# A nanobody against ribosomal protein uS9

The starting design is a nanobody modelled against small ribosomal subunit protein uS9 from the Parcubacteria group.

Target: MQQKSKEETYYKGLGRRKEATARVRLFEDDGSSHTFIINDEHTLEEYFPTEFFQTVAREALELEDLPLETNFTVSVHLSGSGFAGQAEAMRLGIARALVEFDKEYRKPLKQVGYLRRDPRAKERKKPGKKKARKSSQWSKR

Starting nanobody: EVQLVESGGGLVQAGESLRLSCAASGSISSIYAAGWYRQPPGKQREGVAAIWGSGTTKYAESVKGRFAISKANAKNTVYLQMNSLRPEDTAVYYCKVFNELHAYWGQGTQVTVSS

Backbone model:
Amino acid sequence: MQQKSKEETYYKGLGRRKEATARVRLFEDDGSSHTFIINDEHTLEEYFPTEFFQTVAREALELEDLPLETNFTVSVHLSGSGFAGQAEAMRLGIARALVEFDKEYRKPLKQVGYLRRDPRAKERKKPGKKKARKSSQWSKR
Amino acid sequence: EVQLVESGGGLVQAGESLRLSCAASGSISSIYAAGWYRQPPGKQREGVAAIWGSGTTKYAESVKGRFAISKANAKNTVYLQMNSLRPEDTAVYYCKVFNELHAYWGQGTQVTVSS
Repeated sequence: MQQKSKEETYYKGLGRRKEATARVRLFEDDGSSHTFIINDEHTLEEYFPTEFFQTVAREALELEDLPLETNFTVSVHLSGSGFAGQAEAMRLGIARALVEFDKEYRKPLKQVGYLRRDPRAKERKKPGKKKARKSSQWSKR
Repeated sequence: EVQLVESGGGLVQAGESLRLSCAASGSISSIYAAGWYRQPPGKQREGVAAIWGSGTTKYAESVKGRFAISKANAKNTVYLQMNSLRPEDTAVYYCKVFNELHAYWGQGTQVTVSS
């Protein structure tokens, strides 16, 4: 009876920005650098037309205050309009997946703004005070 | 439900060639991206070659010009052509394949290059 090959575990993150959506899966990787697979077909450089968008898309992986100890293969399914929105959605999705990988990344990513959501999604009943939270956003919860 | 079968490894002399194959079967309709990794004796596993669905390939500096990755989508198979082999290419070689939902590793195949 044939056996299934080992399926890798991964860390998920969903990012949305404007009309763009990024569904991120991070797979830990033994390589010497991060590897990107965009929409199952393209490298990061093939997909995004400028180095600026490429840089934005990977910014969450490049924190100076808390460098990663491992590299990832980053699989991203991008949809929606606009490369700028897609790059920002990807940054958010990667940031969320990193928090799933290791909660210690939450604070540094928040401080640089890479965990910011659509403004509509940030609306609250008690604006501006005590940070949630924790939470809401901080809520792993 | 995906099975990867690696083959083509073995013992060869320096300067010779080998072609590794990694055939995917089961619940997989296509290979969108794939790569080969190797683990030399006593060292960490390292990336060797990668191919994307677009056809773009990338290689480790140590194998550029000697190794070529390719895939045959009709056969759900990824290949690594290894030419001008050197003793330092001795390692267990692993394939890794991606479909749209998951990533899978093969179990590895030994390549040994003697002087």

Its CDR2 lies against the target's strand residues T35 and I37, the loop from E41 to T43, and helical E45 and E46. CDR3 covers target F27 and reaches E7 and E8, while the framework meets S5, D29 and D30. Numbering is sequential along each chain, without an antibody scheme.

All structures and outcomes here are computed, and none has been confirmed by experiment. Each round changes the baseline, the best nanobody so far.

## Round 1: S to P at position 54, L to R at position 101

Q: What happens when CDR2 takes a proline and CDR3 an arginine?

A: The pair underperforms badly in silico, with no reliable placement. S54 hydrogen-bonds to target E41 and E46, while L101 only grazes target Y10 and R25. Proline lacks a backbone NH and arginine could repel R25, so either may be responsible.

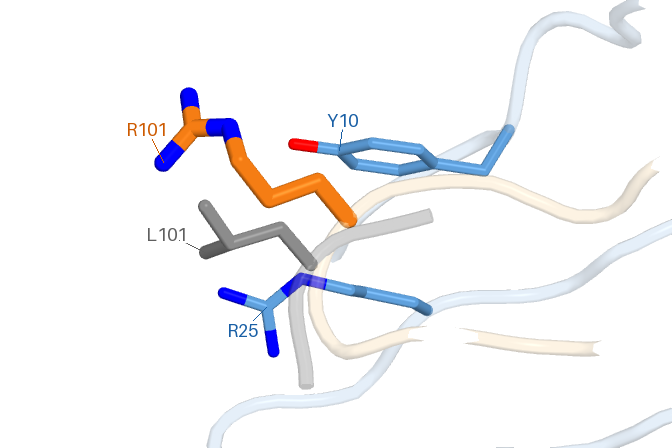
L to R at position 101 near target Y10 and R25, with the old side chain gray, the new one orange and target residues blue. Dashes in these pictures mark polar contacts in a single prediction; the text goes by what most predictions agree on, which may be fewer bonds.

## Round 2: W to K at position 52, A to H at position 103

Q: How do lysine in CDR2 and histidine in CDR3 fare?

A: They bring a large predicted loss and an uncertain pose. W52 spreads over target T35, I37 and E41 to T43, and A103 fits against target F27. Lysine probably covers less surface, and histidine may crowd its site.

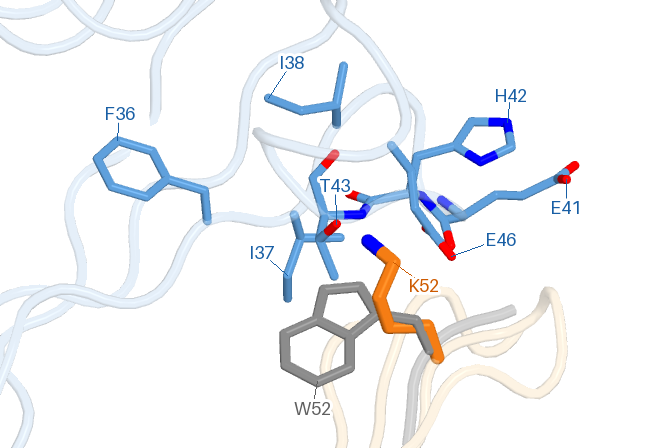
W to K at position 52, laid onto the baseline pose, near target F36, I37 and E41 to T43.

## Round 3: G to K at position 53, L to F at position 101

Q: What do bulkier residues do in both loops?

A: They are predicted to destabilize the complex severely, leaving no dependable pose. The backbone of G53 hydrogen-bonds to that of target E41, which may require glycine's flexibility, though F101 could also be responsible.

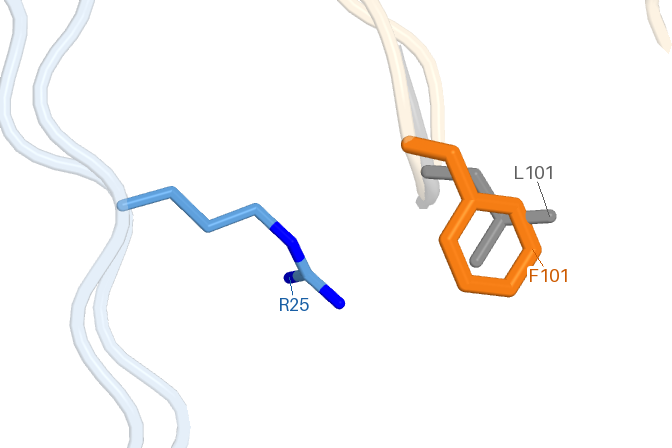
L to F at position 101, beside target R25.

## Round 4: W to V at position 52

Q: Can a small hydrophobic residue serve in CDR2?

A: Valine gives a large predicted loss, and docking becomes uncertain. It cannot span tryptophan's patch or supply a side-chain hydrogen bond to the backbone of target F36, so hydrophobicity alone seems insufficient.

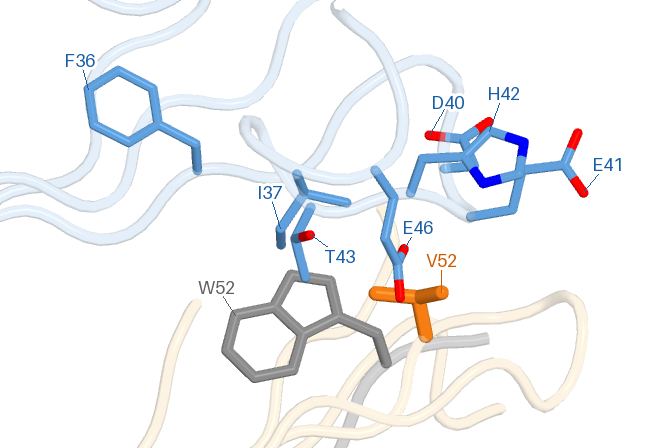
W to V at position 52, near target F36, I37 and E41 to T43.

## Round 5: S to R at position 54, T to G at position 56

Q: What if CDR2 gains a charge and sheds a side chain?

A: The variant falls far below the baseline in silico and cannot be placed reliably. Both original residues hydrogen-bond to target E46. Removing their hydroxyls may cost more than arginine offers this acidic patch.

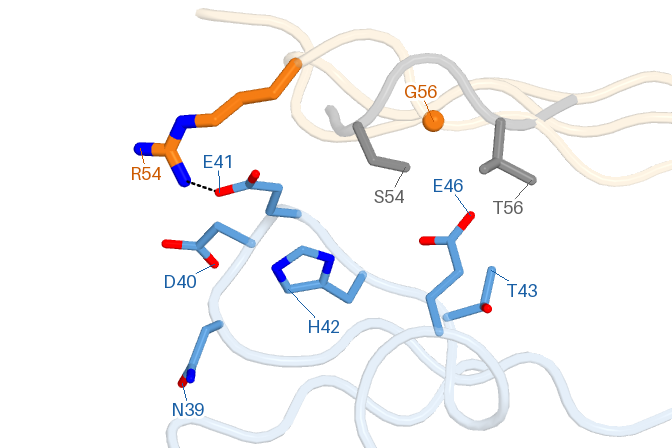
S to R at position 54 and T to G at position 56, near target E41 and E46.

## Round 6: T to L at position 56, E to Q at position 100

Q: What follows from removing a CDR2 hydroxyl and a CDR3 charge?

A: A large predicted loss follows, with no trustworthy pose. Glutamine should ease repulsion between E100 and target D40, but leucine cannot make threonine's hydrogen bond to target E46, perhaps the greater cost.

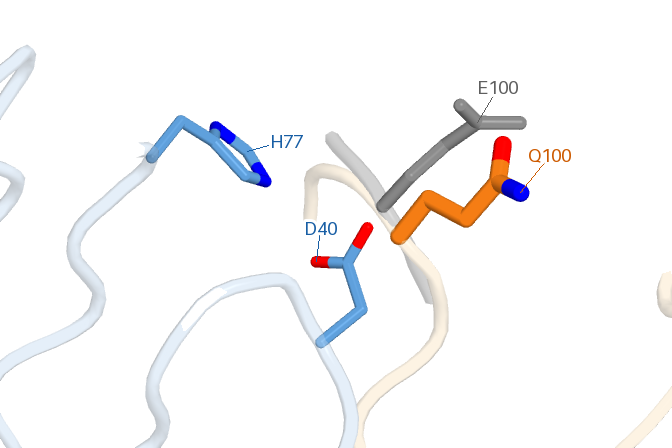
E to Q at position 100, near target D40 and H77.

## Round 7: T to I at position 56, F to A at position 98

Q: How do isoleucine in CDR2 and alanine in CDR3 compare?

A: They underperform heavily in silico, and the pose is unresolved. Isoleucine lacks the hydroxyl for target E46, while alanine removes the ring resting on target F27, I37 and T73. Either could matter.

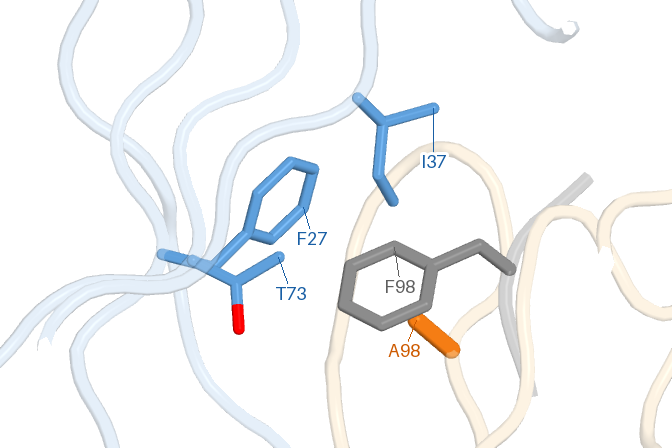
F to A at position 98, facing target F27, I37 and T73.

## Round 8: Y to K at position 32, H to Q at position 102

Q: What comes of replacing rings in CDR1 and CDR3?

A: The result is a predicted gain, and both changes enter the baseline. K32 keeps tyrosine's contact with target D40, adding a charge that plausibly suits the acidic loop. Q102 loses histidine's hydrogen bond to target E7 but touches both E7 and Y10. Their contributions cannot be separated.

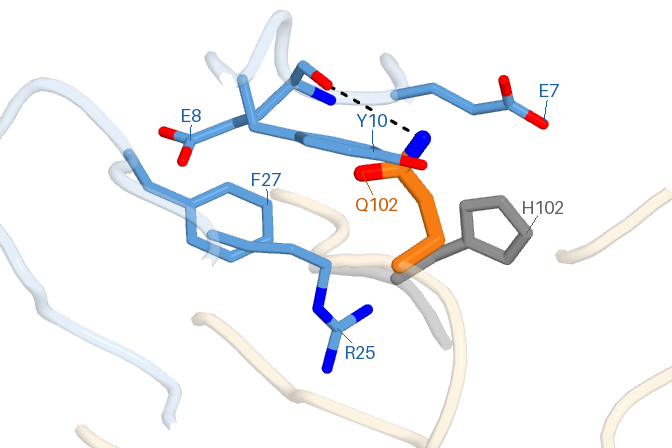
H to Q at position 102, near target E7, E8 and Y10.

## Round 9: A to I at position 33

Q: What does extra hydrophobic bulk do in CDR1?

A: It is predicted to destabilize the complex. Isoleucine retains alanine's contact with target I37 and reaches target D40, but the nanobody's W52 loses touch with I37, suggesting crowding.

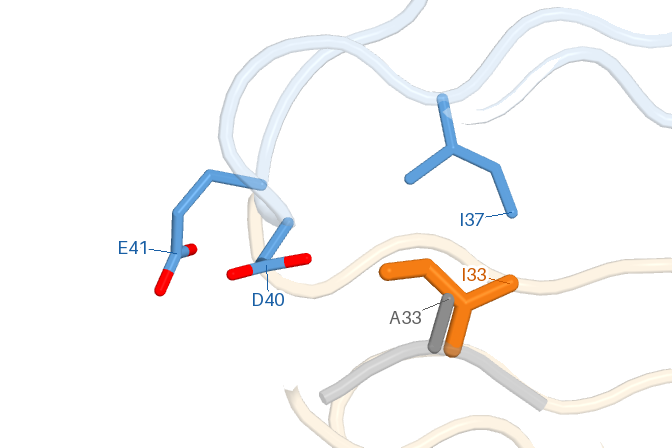
A to I at position 33, near target I37, D40 and E41.

## Round 10: G to R at position 53, T to S at position 56

Q: How does CDR2 respond to arginine and serine?

A: The predicted loss is large. R53 leans on target E41, which glycine only skims in this baseline. S56 keeps the hydrogen bond to target E46 but loses threonine's packing there. These modest shifts do not explain so large a drop.

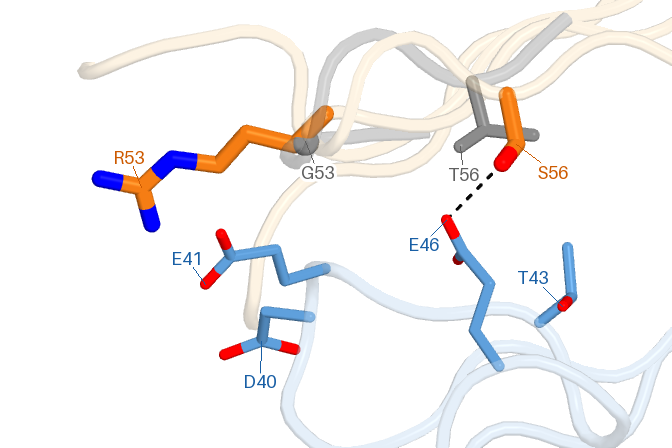
G to R at position 53 and T to S at position 56, near target D40, E41 and E46.

## Round 11: W to F at position 52

Q: Can another aromatic stand in for tryptophan?

A: Phenylalanine underperforms by a wide margin in silico. It still touches target I37 and E41 to T43, but loses T35 and the hydrogen bond to the F36 backbone. Tryptophan's reach and ring NH probably both count.

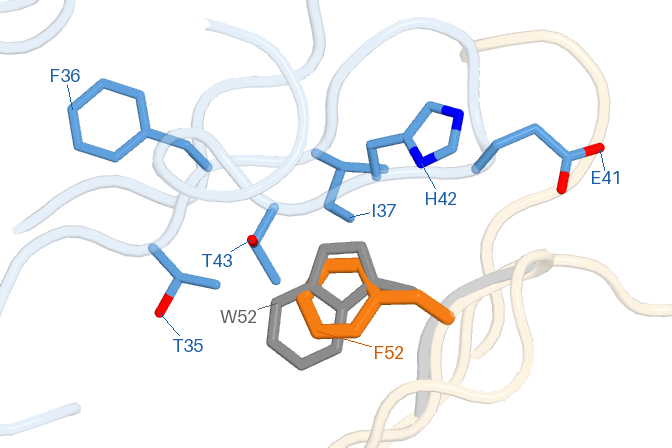
W to F at position 52, near target T35, F36 and I37.

## Round 12: F to Y at position 98, Y to F at position 104

Q: What if these CDR3 aromatics trade places?

A: The variant roughly ties in silico, so the baseline stays. Y98 preserves the contacts with target F27, I37 and T73 and adds a hydrogen bond to T73. F104, like tyrosine, lies against target E7. The rings seem to matter more than the hydroxyls.

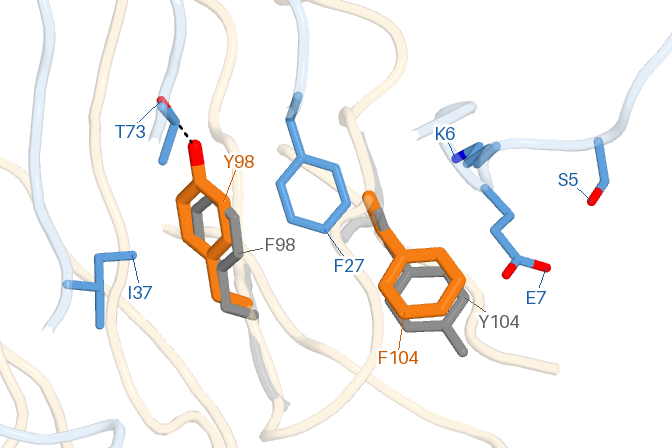
F to Y at position 98 and Y to F at position 104, near target E7, F27, I37 and T73.

## Round 13: S to G at position 54, L to M at position 101

Q: What do glycine in CDR2 and methionine in CDR3 do?

A: Together they outperform the baseline in silico and are carried forward. G54 gives up the hydrogen bond to target E46 but keeps backbone bonds to E41. M101 retains leucine's backbone bond to target R25 and settles against R25, S75, V76 and H77. Its flexible chain may fit better, though neither change is tested alone.

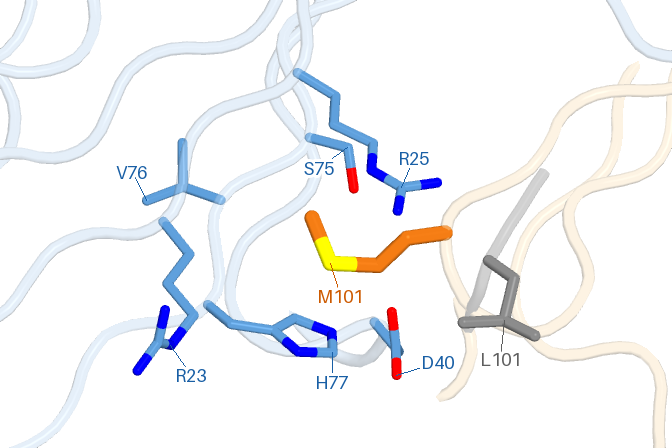
L to M at position 101, near target R25, S75, V76 and H77.

## Round 14: K to A at position 58, F to N at position 98

Q: How do smaller side chains fare in CDR2 and CDR3?

A: They are predicted to destabilize the complex sharply, and no convincing pose emerges. Alanine cannot make lysine's salt bridge to target E45, and polar asparagine likely covers target F27 and I37 poorly.

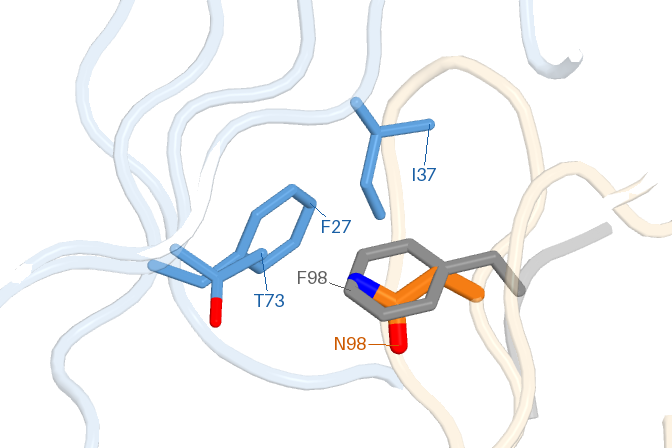
F to N at position 98, laid onto the baseline pose, facing target F27, I37 and T73.

## Round 15: K to R at position 96

Q: Does the kind of positive charge matter in CDR3?

A: Arginine yields a large predicted gain and joins the baseline. Lysine forms a salt bridge with target E8; arginine bridges both E8 and D29 and hydrogen-bonds to target T73 and the E28 backbone. Its broad guanidinium group apparently outweighs losses elsewhere, including a salt bridge between nanobody K32 and target E41.

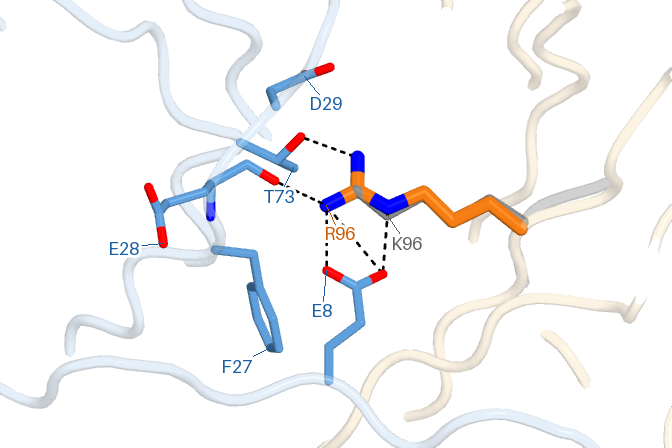
K to R at position 96, among target E8, E28, D29 and T73.

## Round 16: F to K at position 98, E to N at position 100

Q: What happens with lysine and asparagine in CDR3?

A: The pair underperforms greatly in silico, with no credible placement. E100 only brushes target R25, D40 and H77, so the likelier cause is a charge replacing the ring against target F27 and I37.

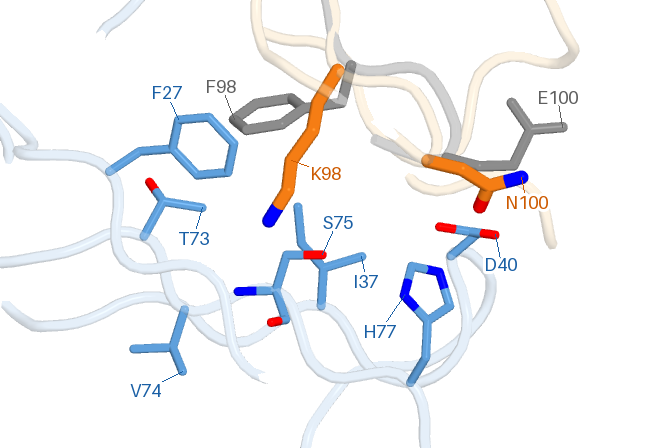
F to K at position 98 and E to N at position 100, laid onto the baseline pose, near target F27, I37 and D40.

## What the target wants

The best design comes from round 15 and carries K32, G54, R96, M101 and Q102. It far outperforms the start in silico, with a confidently predicted interface.

Final nanobody: EVQLVESGGGLVQAGESLRLSCAASGSISSIKAAGWYRQPPGKQREGVAAIWGGGTTKYAESVKGRFAISKANAKNTVYLQMNSLRPEDTAVYYCRVFNEMQAYWGQGTQVTVSS

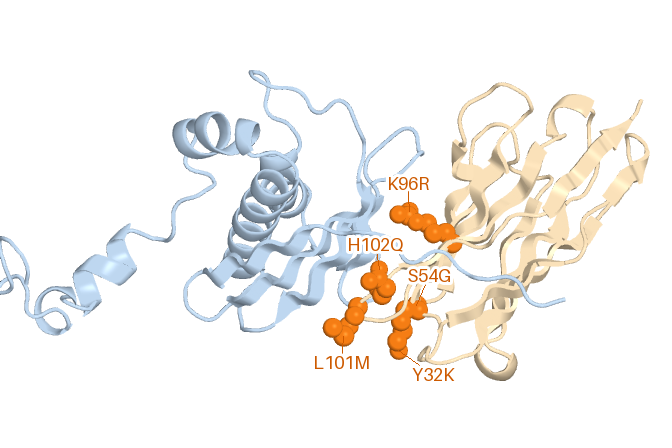
The final complex, with the target pale blue, the nanobody pale orange and side chains that differ from the start as orange spheres.

The predictions favor tryptophan at nanobody position 52, spanning the target's strand and loop, and arginine at 96, linking target E8 and D29. They also favor small alanine at 33. Paired changes suggest an aromatic at 98 over target F27 and I37, glycine at 53, and threonine at 56 facing target E46. K32 with Q102, and G54 with M101, have support only as pairs.

The predictions argue against replacing W52 even with phenylalanine, crowding position 33, or, less certainly, removing the ring at 98. Positive charge alone appears insufficient near this acidic surface: every variant placing lysine or arginine at positions 52 to 54 shows a large predicted loss.